Interviewer: The target is a single-stranded DNA-binding protein from an uncultured Fusobacterium species.

Target sequence: MNKTIFTGRLVKDVEFKDGEKKYARFTIAVNEKVGDKTNVYYANHIAFGPLAELVSKYLKKGSKVLVEGKFTQNQDKDKRDQISFVAEKVEFLDPKDKTQENGEFPF

Starting minibinder: HHDSPEVRARKRAMFARLMAEVDARVRDIFARARAKGVSPKTMEDLATVTHFLYNPLGYRFNNSEGKSVAQLRRELRIVREDILGMMERLIQ

Designer: All structures and binding outcomes here are computational predictions, and none has been measured.

Interviewer: The first candidate is R60->W/L90->A. The binder's R60, on helix 2, lies against target Y58, and its L90, on helix 3, meets target P50. What happens?

Designer: The pair is predicted to be severely damaging, and no reliable binding arrangement emerges. Tryptophan may crowd Y58, or alanine may leave P50 uncovered, but the effects cannot be separated.

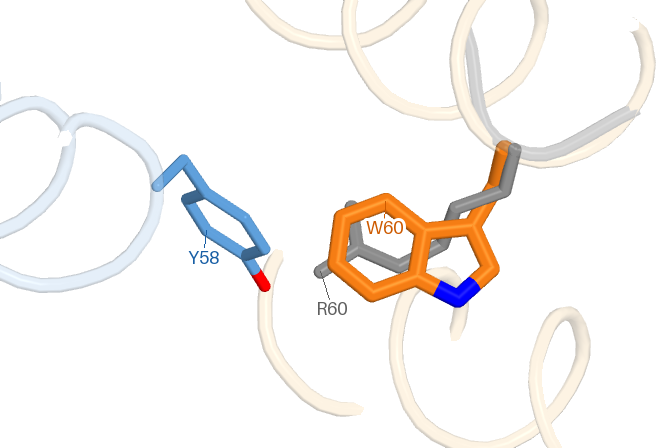
R60->W overlaid on the parent's pose near target Y58, with the old side chain gray, the new one orange and target residues blue. Only one of the repeated predictions is pictured each time, with dashes for its possible hydrogen bonds; a bond that most other predictions lack is treated as absent in the text.

Interviewer: What about R12->E, on helix 1, where the arginine forms a salt bridge with target E101?

Designer: That is expected to reduce affinity. E12 finds no lasting partner, probably because reversing the charge turns attraction to E101 into repulsion.

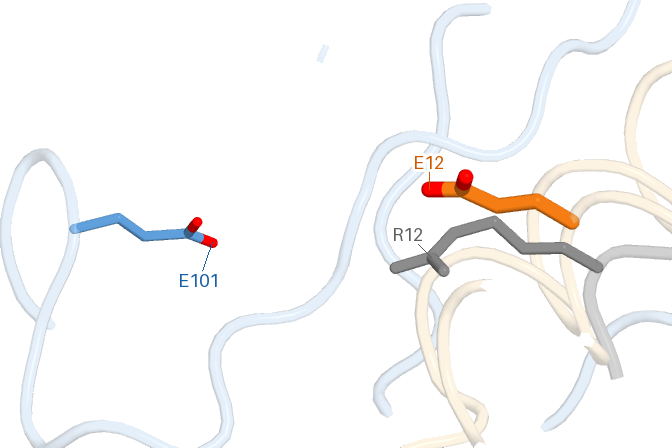
R12->E beside target E101.

Interviewer: On helix 3, D82 rests against target K57, forms a salt bridge with it and hydrogen-bonds to target Y58. How does D82->L fare?

Designer: It is computed to be highly unfavorable, leaving the binder's placement uncertain. Leucine resembles aspartate in shape but can make neither polar interaction, which likely explains the loss.

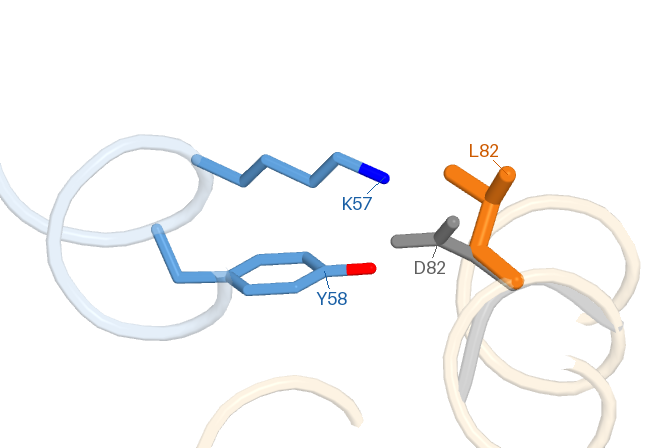
D82->L superimposed on the parent's pose, with target K57 and Y58.

Interviewer: And D82->M, facing the same K57 and Y58?

Designer: Methionine is also predicted to impair binding severely, with no dependable complex. Its flexibility apparently cannot substitute for a charged group that accepts hydrogen bonds.

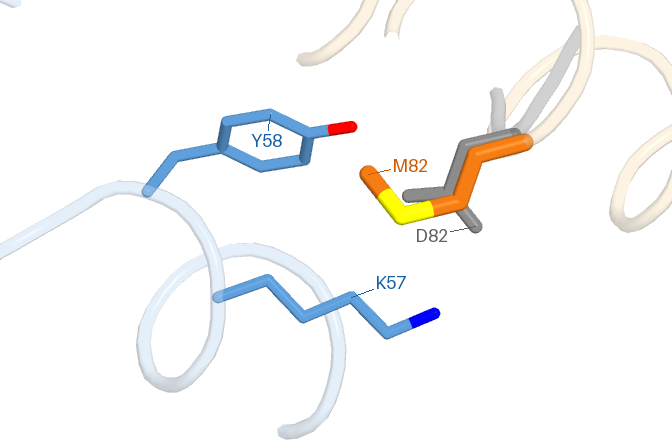
D82->M superimposed on the parent's pose, with target K57 and Y58.

Interviewer: Next is F52->H/L90->M. F52, on helix 2, sits against target L54 and Y58, while L90 touches target P50.

Designer: Affinity is expected to fall sharply, and the binder has no well-defined position. A smaller, polar ring plausibly suits that hydrophobic surface poorly, though the methionine could contribute too.

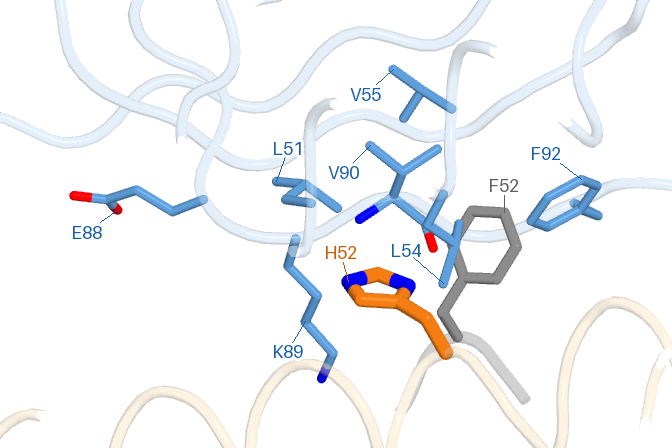
F52->H among target L51, L54, V55, V90 and F92.

Interviewer: N55, on helix 2, touches target E91 and F92 and hydrogen-bonds to the F92 backbone. What does N55->S do?

Designer: It is predicted to improve binding, and this candidate becomes the parent. Serine keeps the hydrogen bond and the E91 contact, although its packing against F92 goes and binder P56 loses touch with target Y58. A shorter polar side chain may fit more comfortably beside the target's strand.

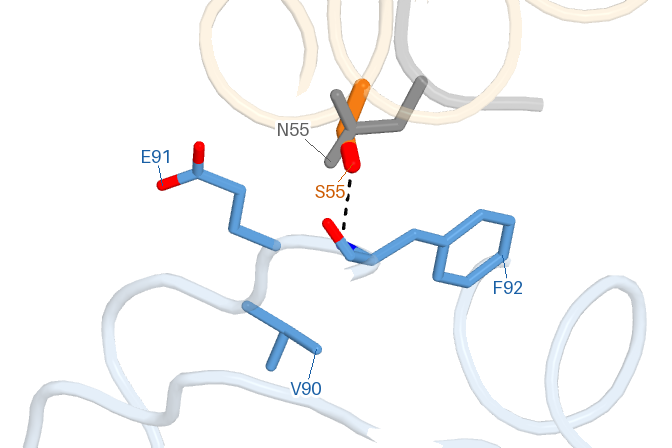
N55->S alongside target V90, E91 and F92.

Interviewer: Then F52->L/Y59->W, both on helix 2. In the new parent, F52 contacts target L54, Y58 and V90, and Y59 contacts target F92 and D94.

Designer: Together they are computed to be very unfavorable, yielding no trustworthy arrangement. Leucine may fill the phenylalanine's space poorly, or tryptophan may be too bulky at 59.

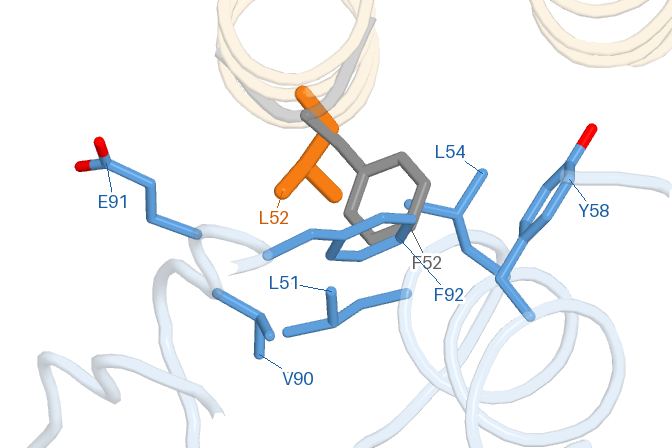
F52->L with target L54, Y58, V90 and F92.

Interviewer: How about D45->I/N63->L? D45, on helix 2, meets target P50, and N63, in a loop, meets target P95.

Designer: This candidate is predicted to impair binding. Both new residues still touch their prolines, so the contacts offer no explanation. Perhaps these peripheral positions prefer polar side chains that are comfortable in water.

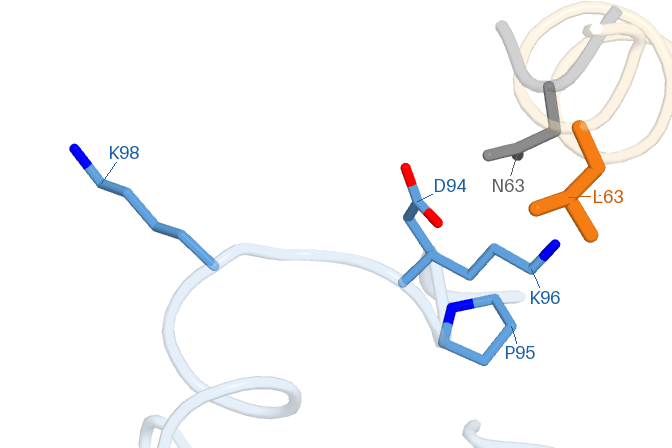
N63->L near target D94, P95, K96 and K98.

Interviewer: Now P56->I/K67->Y. P56, in helix 2, touches target F92, while the loop residue K67 has no consistent partner on the target.

Designer: The combination is expected to enhance affinity greatly, and it becomes the parent, keeping S55. I56 reaches both Y58 and F92, whereas Y67 makes no regular target contact. Isoleucine plausibly fills the space between the rings, and removing proline may steady the helix, but this candidate alone cannot assign the credit.

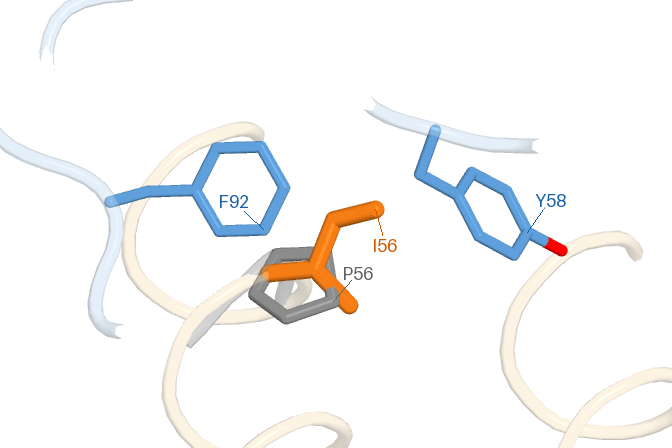
P56->I with target Y58 and F92.

Interviewer: F52 now nestles among target L54, Y58, L59, V90 and F92. What comes of F52->W?

Designer: A large loss of affinity is predicted. Tryptophan keeps those partners and adds L51 and V55, but its neighbors rearrange. Binder T48 leaves target L51, H51 trades target K89 for packing and a hydrogen bond with E91, and S55 moves its packing from E91 to F92. The larger ring probably overfills the pocket, so touching more residues need not mean a better fit.

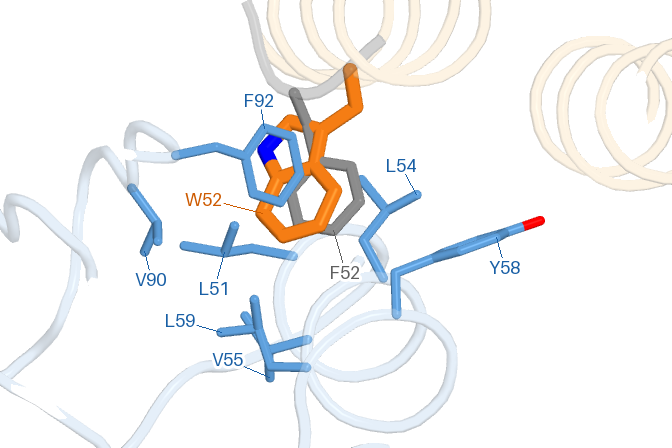
F52->W surrounded by target L51, L54, V55, Y58, L59, V90 and F92.

Interviewer: Consider V79->A/D82->N, on helix 3. V79 leans on target Y58, and D82 has its salt bridge to K57 and hydrogen bond to Y58.

Designer: That is computed to be unfavorable. A79 only grazes Y58, while N82 keeps the hydrogen bond but loses the salt bridge. Either the reduced packing or the missing charge could be responsible.

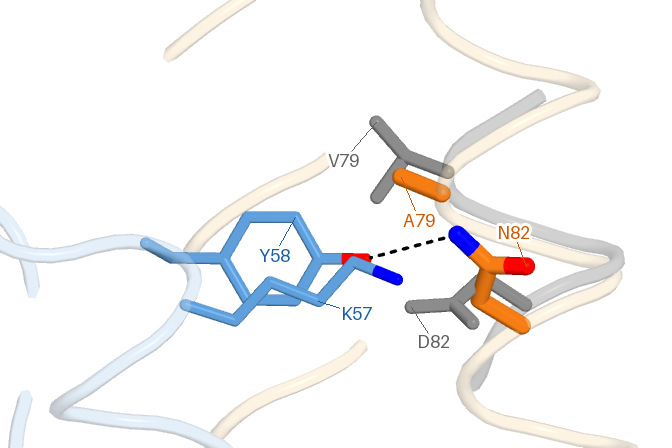
V79->A/D82->N facing target K57 and Y58.

Interviewer: What about I56->L, where the isoleucine contacts target Y58 and F92?

Designer: It is predicted to be tolerated, with essentially no change, so the parent keeps I56. Leucine touches both rings, though binder V79 loses contact with Y58. The position seems to accept either branching pattern in an aliphatic side chain of this size.

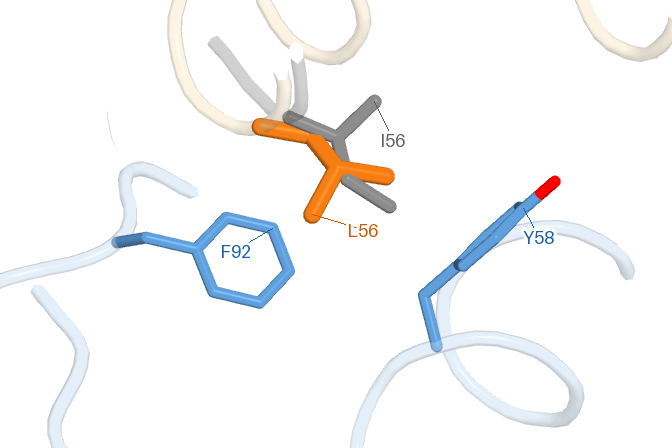
I56->L with target Y58 and F92.

Interviewer: S55->N/I56->P restores the starting residues there. S55 touches target E91 and bonds to the F92 backbone, and I56 meets Y58 and F92.

Designer: The reversal is predicted to be strongly damaging. N55 keeps the hydrogen bond and touches E91 and F92, but P56 reaches only F92. The binder repositions, with F52 losing target L59 and Y59 losing target L93. Since Y67 is still present, it appears unable to sustain the earlier gain without the helix 2 edits.

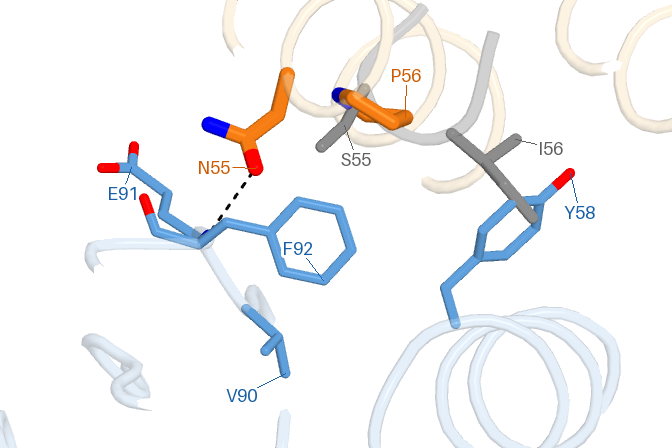
S55->N/I56->P beside target Y58, V90, E91 and F92.

Interviewer: Next comes R60->K/I83->F. R60 now only brushes target Y58, while I83, on helix 3, lies against target L54 and Y58.

Designer: These edits are expected to reduce affinity substantially. K60 meets target F107, and F83 keeps L54 and Y58. Meanwhile binder F52 picks up target L51, and V79 loses Y58. An aromatic ring at 83 may crowd the helices, though the lysine cannot be ruled out.

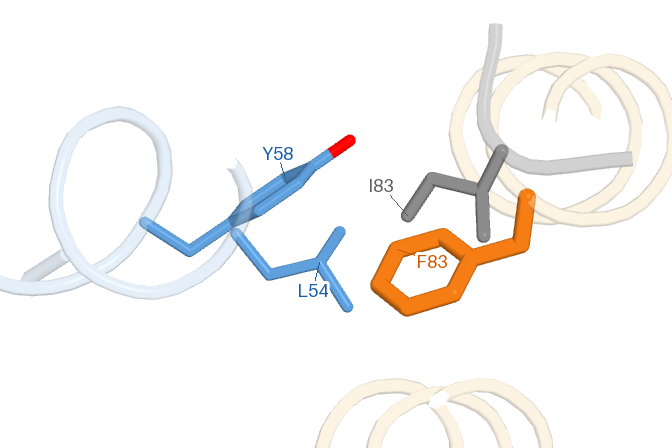
I83->F against target L54 and Y58.

Interviewer: And F52->W/I56->Y? F52 occupies the pocket of target L54, Y58, L59, V90 and F92, with I56 against Y58 and F92.

Designer: The result is computed to be markedly unfavorable. W52 again extends to L51 and V55, Y56 retains both aromatic partners, and S55 stops packing against E91. Tryptophan alone already carries a large predicted penalty, so this says little about tyrosine at 56.

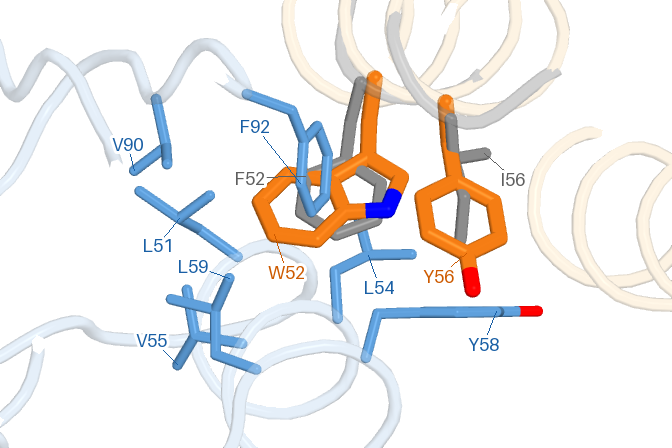
F52->W/I56->Y amid target L54, Y58, L59, V90 and F92.

Interviewer: What happens with H51->D/N63->K? H51, on helix 2, contacts target K89, and N63 makes glancing contact with target D94 and P95.

Designer: Predicted binding is about unchanged, and the parent stays. D51 still touches K89, and K63 remains at the fringe of D94 and P95. The charges look complementary, yet neither forms a salt bridge, perhaps because water competes at these edges.

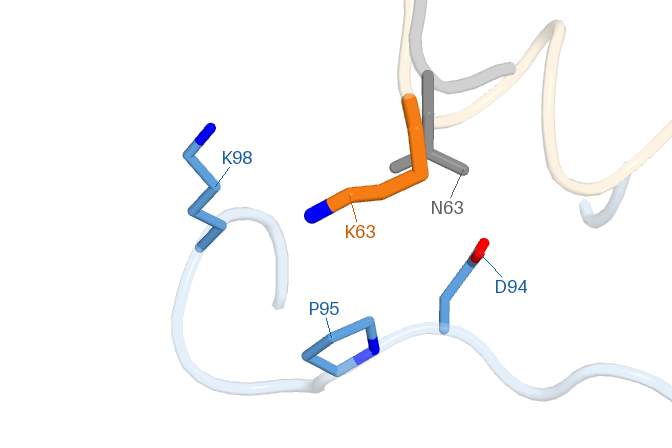
N63->K near target D94, P95 and K98.

Interviewer: Take S55->N/I83->L. S55 has its E91 contact and F92 backbone bond, and I83 rests on target L54 and Y58.

Designer: The pair is predicted to impair binding. Both replacements preserve those interactions, but binder F52 loses target L59 and V90. Asparagine may hold helix 2 slightly away from the pocket, consistent with serine's earlier advantage, although leucine may also matter.

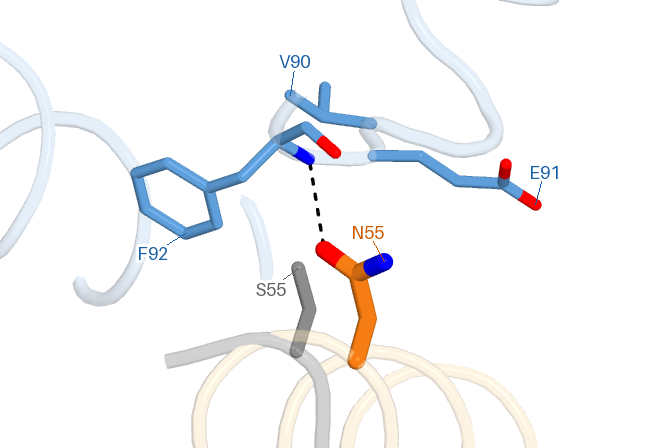
S55->N alongside target V90, E91 and F92.

Interviewer: How does V49->F fare, on helix 2, where the valine touches target L54?

Designer: It is expected to reduce affinity drastically. F49 contacts P50 as well as L54, but the binder is displaced. S55 gains packing against target F92, while D45, T48 and H51 lose target P50, L51 and K89, respectively. The ring probably acts as a wedge where valine allows a close approach.

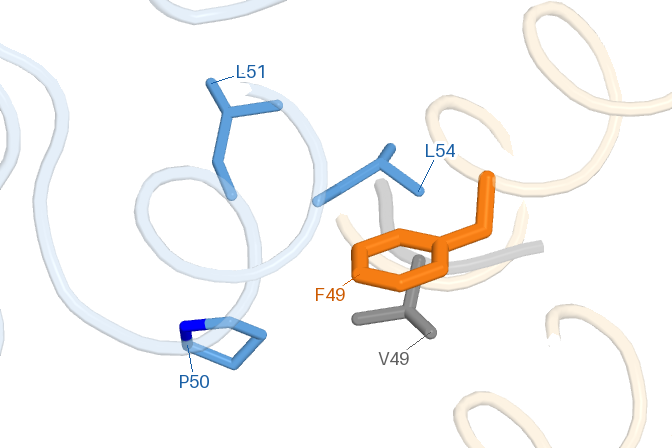
V49->F near target P50, L51 and L54.

Interviewer: Which design comes out best overall?

Designer: The parent carrying N55->S/P56->I/K67->Y. It is predicted to bind far better than the starting design, with a confidently modelled interface.

Final sequence: HHDSPEVRARKRAMFARLMAEVDARVRDIFARARAKGVSPKTMEDLATVTHFLYSILGYRFNNSEGYSVAQLRRELRIVREDILGMMERLIQ

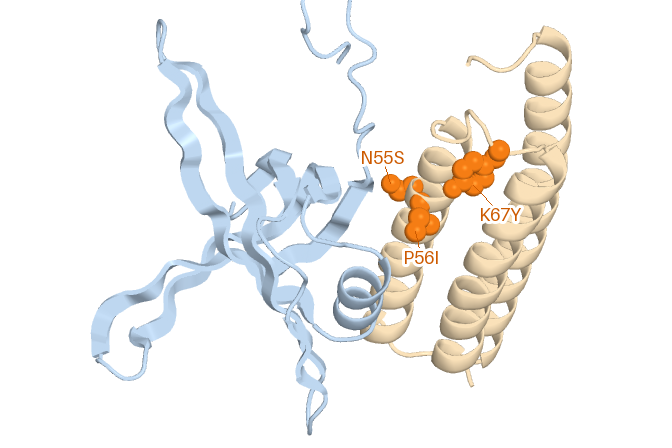
The final complex, with the target pale blue, the binder pale orange and side chains that differ from the start shown as orange spheres.

Interviewer: So what does this target want from a binder?

Designer: The predictions favor a closely fitted hydrophobic center with polar anchors on either side. Binder helices 2 and 3 cover the target's helical surface from P50 to Y58, and helix 2 also meets the strand from K89 to F92. Phenylalanine suits position 52, among target L54, Y58, L59, V90 and F92. Position 56 favors isoleucine or leucine against Y58 and F92, and 49 favors compact valine against L54. Binder V79, I83, M86 and L90 extend the packing along the target helix, and Y59 covers F92 and L93, though no candidate tests these individually.

For the anchors, the models prefer a small serine at 55, bonded to the F92 backbone, and aspartate at 82, engaging K57 and Y58. Positions 51 and 63 appear to accept other polar residues.

The predictions argue against tryptophan at 52, phenylalanine at 49, hydrophobic replacements at 82 and charge reversal at 12, and they favor replacing the proline at 56. Added bulk is worth avoiding wherever it displaces neighbors that already fit.